Substitutions in a minibinder against a Sphingobacteriaceae nucleoside-diphosphate sugar epimerase

Target epimerase: MSRKAVLIGASGLIGSHLLQLLLNSDEYSEVLIFSRSSLSISHPKFTQEIIDFNNIRQYSSLITGDVIFSCLGSTRNKTPNKNEYQKIDKNYPLAFAKIGLENGAKQFHIVTSLNADPESSSSYLKLKGELENELKKLPYYSLQIYQPSYLEGLRKENRIDDRLMKPLMRLLNPLLVGQFKKYRSINASEVAQAMFNQSIKDLSGTYIYTSNKIKELV

Starting binder, 69 residues: MTKAEFKRRMNAVIDAGLKELLKLKQQAMFEFNGGNPSDEQLDELERKFIDVIRDSLRKLKAIIKEYLQ

Predicted starting complex, target first:
């Protein structure tokens, strides 16, 4: 079967891996991304739409696909107030999910976070939890929620990762067993591969995966 | 206390500590646009990490002391 993918967040750590998986697979005949700026990619299956995310509804007729993937993440330096972060982290993925469903999409796949919780004291985790709750209200045939813990992968120098998280996780990862496996670090490529693998299965309903479950899907 | 209760209490402290460390990292990444803080901000974050670890160890030691009575 040949499918059309819609992907937002294609330039991010997970999204860039997922884009390559989609382009290189016979399971997908079309890959459509929506972005704020163009990606330098030439592929027969690849289409990109550069849109104003503040006006997503104006582009509703373009948001058509069988499977929708959201790998969006916000940045504080470019978006200094909390209302703007709510737009990027919650409102934009939710708008794509609603419009995609209206246009016949069967599957919605989204990366959130371990401990996403609408009652969290962390604004980041609260937004992710609220997004998950809103998505669960939509009657998708398949809703796939990926809650990674600490992400590893190719990225530019990150002082928090280098000084704090990499040393900590190197020590902790082998010790995180049983109920603590959900805290194990995970590669962005593994999250992307799990998202791809789940999208080509006939899975109905809502599924939520932490890092240890994501690794089982690769 | 029982062995089962000891294990339950130890695991609860470990889970809370791990959750707090991950939360601190996620909040910092959200605040610092992918984790590029100043030297002073990074030192502050490191102190917060150390504080969580110390608090967790203190709680674990207290539970061990109670169990061995």
């Amino acid at each position: 079967m040949s499918r059309k993918a819609v992907l937002i967040g294609a330039s991010g750590l997970i999204g860039s891996h997922l884009l390559q998986l989609l382009l290189n697979s016979d399971e997908y005949s079309e890959v459509l991304i929506f972005s704020r700026s163009s990606l330098s990619i030439s592929h027969p299956k690849f289409t990109q739409e550069i849109i104003d995310f503040n006006n997503i509804r104006q582009y509703s007729s373009l948001i058509t696909g069988d499977v929708i993937f959201s790998c969006l993440g916000s940045t504080r330096n470019k978006t200094p107030n909390k209302n703007e972060y709510q737009k990027i982290d919650k409102n934009y993925p939710l708008a794509f999910a609603k419009i995609g469903l209206e246009n016949g999409a069967k599957q919605f796949h989204i990366v959130t976070s371990l401990n996403a919780d609408p009652e969290s004291s962390s604004s980041y985790l609260k937004l992710k939890g609220e997004l998950e709750n809103e998505l669960k209200k939509l009657p998708y045939y398949s809703l796939q929620i990926y809650q990674p813990s600490y992400l590893e992968g190719l990225r530019k120098e990150n002082r928090i990762d280098d000084r704090l998280m990499k040393p900590l996780m190197r020590l902790l990862n082998p010790l995180l067993v049983g109920q603590f496996k959900k805290y194990r670090s995970i590669n962005a490529s593994e999250v992307a591969q799990a998202m791809f693998n789940q999208s080509i299965k006939d899975l109905s309903g809502t599924y939520i995966y932490t890092s240890n479950k994501i690794k089982e899907l690769v | 206390m029982t062995k089962a209760e000891f294990k339950r209490r130890m695991n609860a402290v470990i889970d809370a500590g791990l959750k707090e460390l991950l939360k601190l990292k996620q909040q910092a990444m959200f605040e610092f646009n992918g984790g590029n803080p100043s030297d002073e901000q990074l030192d502050e974050l490191e102190r917060k990490f150390i504080d969580v670890i110390r608090d967790s160890l203190r709680k674990l030691k207290a539970i061990i002391k109670e169990y061995l009575q």

All structures and binding effects described here were predicted by computation, not measured.

1. Summary for K25Y, F30W and F49M: a predicted improvement. In helix 1, Tyr25 traded lysine's salt bridge with target Asp161 for a hydrogen bond, kept target Tyr150 and Met165, and reached Ile160. Trp30 added target Thr75, Ser123 and a backbone hydrogen bond with Arg76. In helix 2, Met49 kept only target Leu164. The larger aromatic surfaces probably helped, and this mutant became the template.

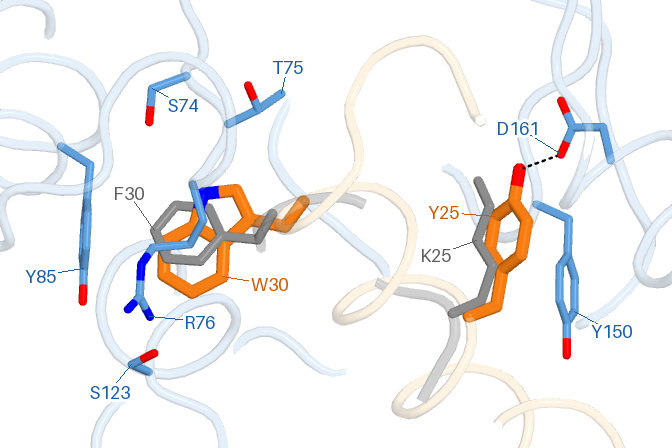
F30W and K25Y near target Arg76, Tyr85, Tyr150 and Asp161, with old side chains gray, new ones orange and target residues blue. Dashes in these pictures mark polar contacts in a single prediction; a bond that most other predictions lack is treated as absent in the text.

2. The predicted interaction between the target and the N33G, M49F, D55E mutant was essentially unaffected. Gly33, in the loop between the helices, gave up asparagine's packing against target Thr75, while Phe49 regained target Leu168. Position 55 stayed out of the interface. The template was kept.

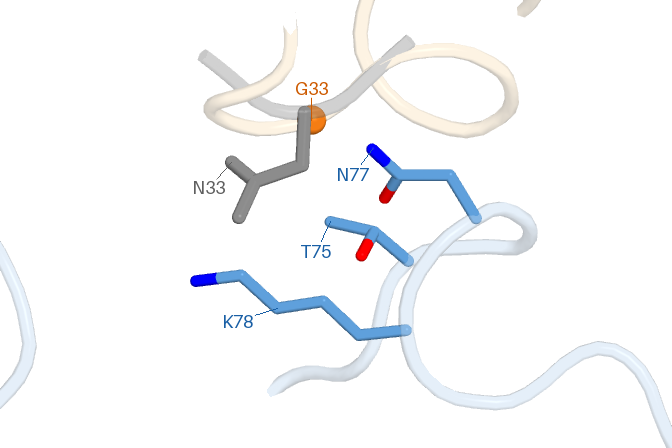
N33G beside target Thr75, Asn77 and Lys78.

3. Consider F32H, N33G and E40A. Relative to the template, predicted affinity was raised. At the end of helix 1, His32 exchanged phenylalanine's contact with target Ile160 for a backbone hydrogen bond to target Asn77, and the Gly33 backbone bonded to target Asn158. Position 40 made no lasting contact. Glycine may have eased the turn, though it had brought no gain with different partners in mutant 2. All three substitutions joined the template.

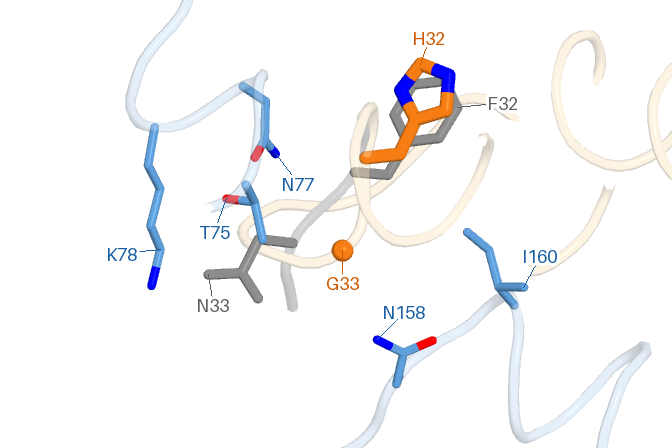
N33G and F32H near target Asn77, Asn158 and Ile160.

4. Summary for L22E, W30Y and P37I: a predicted setback. Leu22, in helix 1, had nestled among target Leu114, Ser149, Tyr150 and Tyr183; glutamate only grazed that site, probably a poor place for a charge. Tyr30 gained a hydrogen bond to target Asp89 but lost Ser123. In the loop, Ile37 preserved proline's contacts. The template stood.

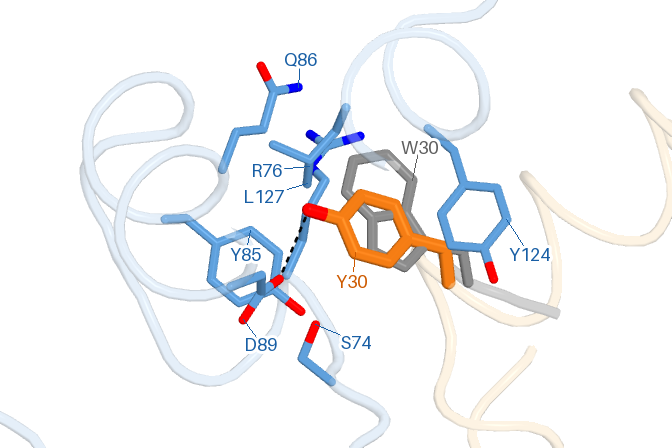
W30Y among target Ser74, Tyr85, Asp89 and Tyr124.

5. The modelled interaction between the target and the Y25M, E31S, P37L mutant suffered badly. Met25 kept target Met165 but lost Tyr150, Ile160 and the hydrogen bond to Asp161. Ser31, late in helix 1, lost the backbone bond with target Asn77, whereas Leu37 behaved like proline. Losing tyrosine's ring and hydroxyl seemed the likeliest cause, and the mutant was dropped.

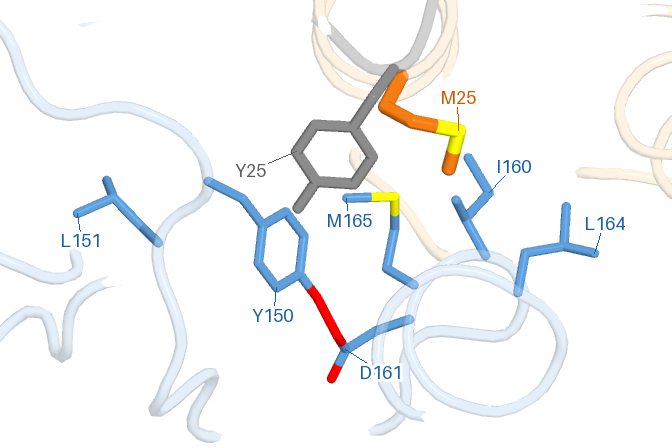
Y25M near target Tyr150, Ile160, Asp161 and Met165.

6. Consider L21M, L22V and G34L. Predicted affinity fell far below the template's. Val22 still touched target Leu114 and Tyr183 but no longer reached Ser149 or Tyr150, suggesting that it was too short for the site. Position 21 remained peripheral. Leu34 found target Leu154, but may have constrained a loop that glycine left flexible. None was retained.

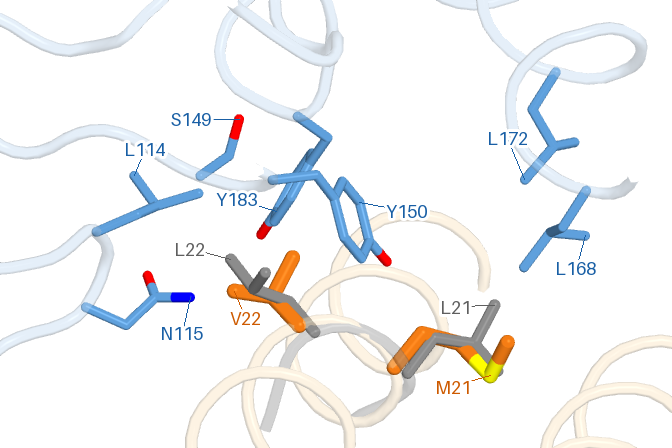
L22V and L21M near target Leu114, Ser149, Tyr150 and Tyr183.

7. Summary for W30F, H32F and G33N: a setback in predicted binding. These reversions to the starting residues removed the backbone hydrogen bonds from positions 30, 32 and 33 to target Arg76, Asn77 and Asn158, respectively. Phe32 recovered target Ile160, evidently without compensating. The three template residues appeared to matter as a group, and they stayed.

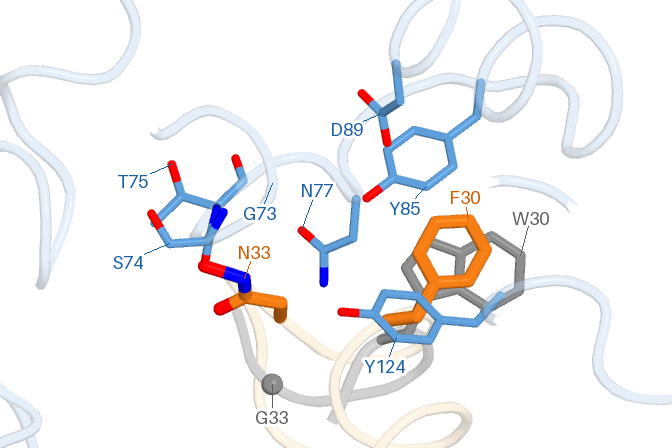
W30F and G33N near target Thr75, Asn77, Tyr85 and Tyr124.

8. The predicted interaction between the target and the L18Y, L45I, E46D mutant suffered greatly. In helix 1, Tyr18 gained target Leu172 but lost Phe180, perhaps fitting the hydrophobic patch less well than leucine. In helix 2, Ile45 moved from target Leu164 to Ile160, and the shorter Asp46 kept its salt bridge with target Arg163 while also losing Leu164. The template was unchanged.

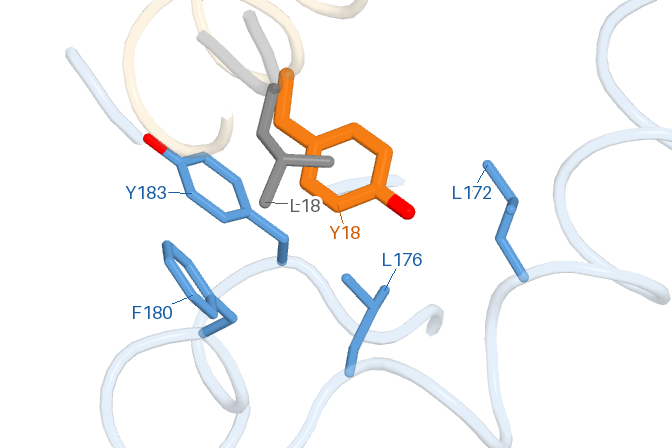
L18Y against target Leu172, Leu176, Phe180 and Tyr183.

9. Consider Y25E, D39G and M49L. Affinity was predicted to be lower than the template's. Glu25 lost target Ile160 and put a negative charge beside target Asp161, where tyrosine had made a hydrogen bond. Gly39, early in helix 2, gave up the salt bridge with target Arg159. Leu49 met target Leu164 as methionine had, so the two electrostatic changes were the likelier causes. The mutant was set aside.

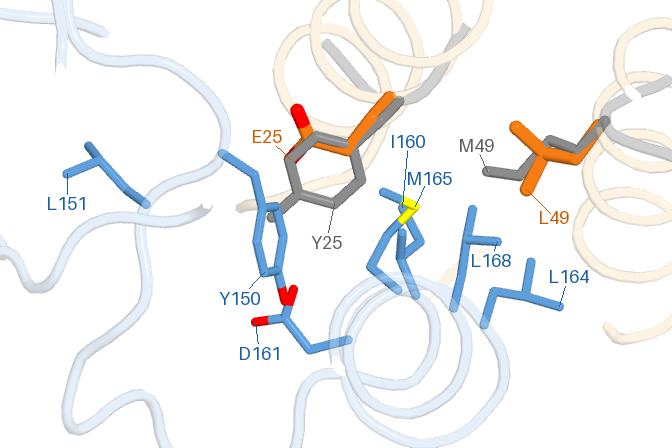
Y25E and M49L near target Tyr150, Asp161, Leu164 and Met165.

10. Summary for D15I, Q26L and P37W: a large predicted setback. The binder adopted a different pose. In helix 1, Asp15 had hydrogen-bonded to target Tyr183, and Gln26 to target Ser113 and the Leu114 backbone; neither hydrophobic replacement could do so. Ile15 left the interface, Leu26 landed on target Phe180 and Tyr183, and Trp37 moved to target Arg76, Tyr150 and Leu154. The lost polar groups may have set the binder's register. The template remained.

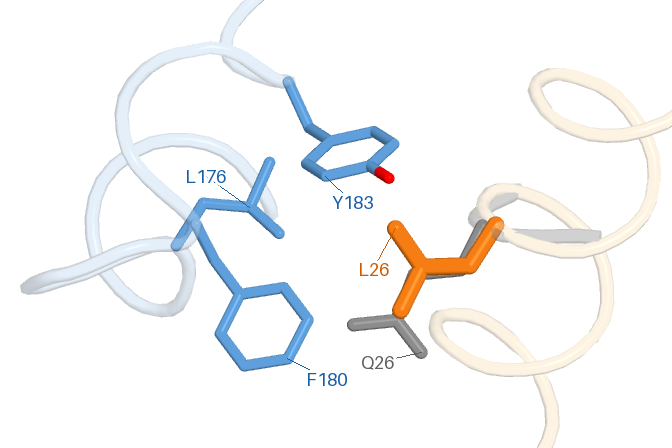
Q26L with target Leu176, Phe180 and Tyr183, the old binder laid onto the new pose.

11. The computed interaction between the target and the D15L, M29F, L45G mutant suffered severely. The pose shifted, and Leu15 lay against target Phe180 and Tyr183 without aspartate's hydrogen bond. Phe29, in helix 1, kept methionine's partners, target Asn158 and Ile160. Gly45 lost target Leu164 and may also have destabilized helix 2. Nothing was carried forward.

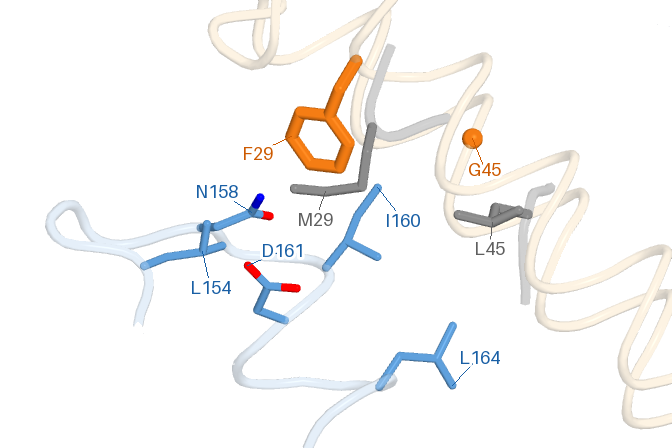
M29F and L45G near target Asn158, Ile160 and Leu164.

12. Consider K23M, P37A and R54A. Predicted affinity was neither clearly raised nor lowered. Met23, in helix 1, lost lysine's hydrogen bond to target Ser121 but still lay along Ser122 and Leu125. Ala37 kept the backbone bond to target Arg159 and the contact with Ile160, so proline seemed dispensable. Position 54 lay outside the interface. The template was kept.

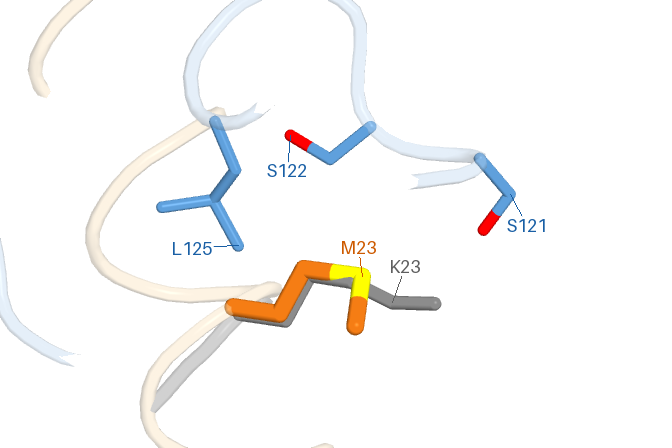
K23M beside target Ser121, Ser122 and Leu125.

13. Summary for T2S, K23A and D51N: a neutral change in predicted binding. Ala23 shed nearly all of lysine's contacts, only brushing target Leu125, which suggested that this side chain contributed little. Position 2, near the N terminus, and position 51, in helix 2, did not engage the target before or after. The template stayed.

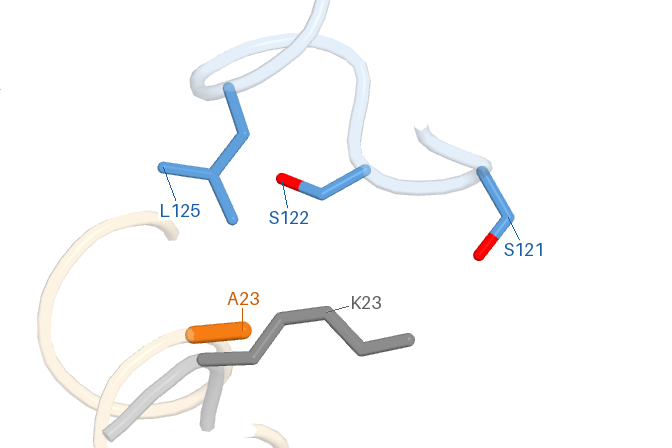
K23A beside target Ser121, Ser122 and Leu125.

14. The predicted interaction between the target and the Q27N, L45F, E46K mutant was about the same. Asn27, in helix 1, preserved the hydrogen bond to target Ser122. Phe45 spread from target Leu164 onto Ile160 and Met165, while Lys46 kept Leu164 but lost the salt bridge with target Arg163. The extra packing may have offset that loss, or neither mattered much. The template was not replaced.

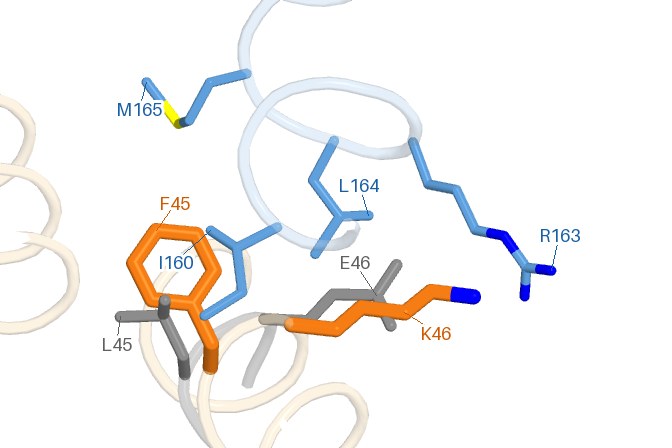
L45F and E46K near target Ile160, Arg163, Leu164 and Met165.

15. Consider L18E, L22M and G35R. Predicted affinity dropped far below the template's. The mutant could not be placed reliably on the target, so its contacts offered no explanation. Leu18 had rested on target Leu176, Phe180 and Tyr183, where a charge would plausibly be costly, but disturbing Leu22 or the loop's Gly35 could also have contributed. The mutant was discarded.

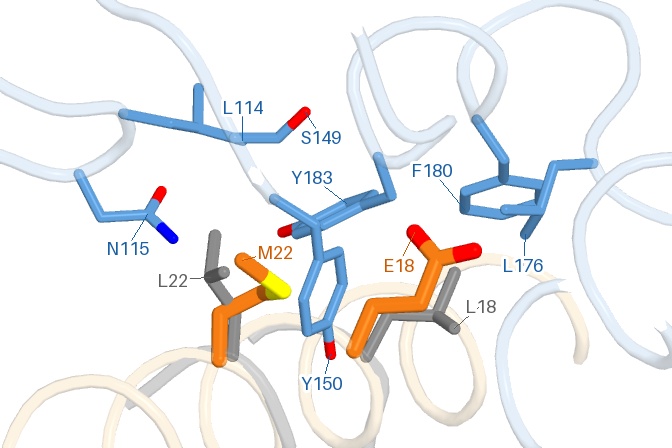
L22M and L18E near target Leu114, Tyr150, Phe180 and Tyr183, the mutant laid onto the earlier design's pose.

16. Summary for M29Y, W30Y and G35H: a predicted setback. Tyr29 exchanged target Ile160 for Arg155. Tyr30 hydrogen-bonded to target Tyr85 and Asp89 but lost Arg76 and Ser123, and His35 made no lasting contact. As in mutant 4, new polar bonds at position 30 came without a net gain, possibly because tryptophan's broader ring fitted better. The template was retained.

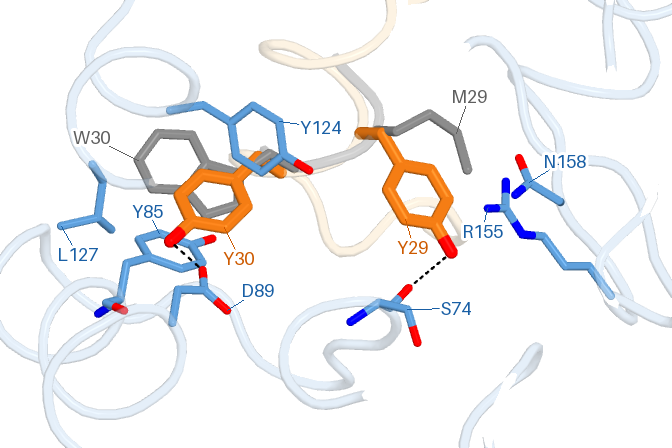
W30Y and M29Y near target Tyr85, Asp89, Arg155 and Asn158.

The best design was mutant 3, carrying K25Y, F30W, F32H, N33G, E40A and F49M. It was predicted to bind far better than the starting binder, with a confidently modelled interface.

Final binder: MTKAEFKRRMNAVIDAGLKELLKLYQQAMWEHGGGNPSDAQLDELERKMIDVIRDSLRKLKAIIKEYLQ

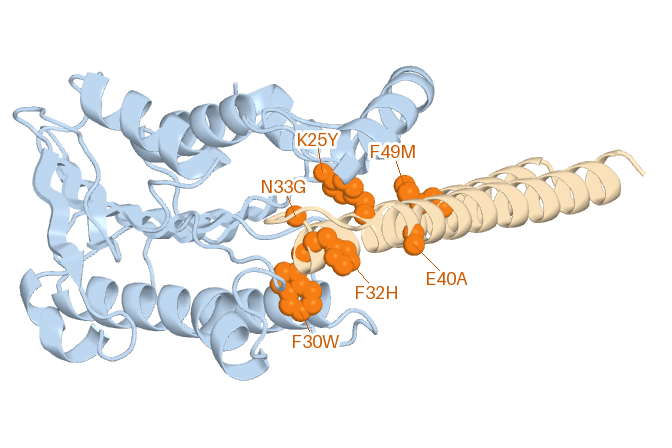
The final complex, with the target pale blue, the binder pale orange and side chains that differ from the start as orange spheres.

Since substitutions always came in threes, individual preferences remained inferences. The predictions favored an interface carried mainly by helix 1. Leucines at 18 and 22 suited the largely hydrophobic target surface around Leu114, Tyr150, Leu176, Phe180 and Tyr183. Tyr25 combined a ring against target Tyr150 with a hydrogen bond to Asp161, and Trp30 offered a broad face to target Arg76, Tyr85 and Tyr124. Asp15 and Gln26 supplied hydrogen bonds to target Tyr183 and Ser113.

At the turn, the predictions favored His32 with Gly33, whose backbones bonded to target Asn77 and Asn158. In helix 2 they favored a sizeable hydrophobic residue at 45, against target Leu164. Acidic residues complemented target Arg159 and Arg163, although the salt bridge from position 46 was expendable alongside Phe45. Positions 23 and 49 were tolerant, and 37 accepted alanine.

The changes to avoid, by these predictions, were acids at 18, 22 or 25, tyrosine at 18, valine at 22, methionine at 25, smaller rings at 30, hydrophobic replacements at 15 or 26, and glycine at 45. Every mutant that replaced Gly34 or Gly35 also fared worse.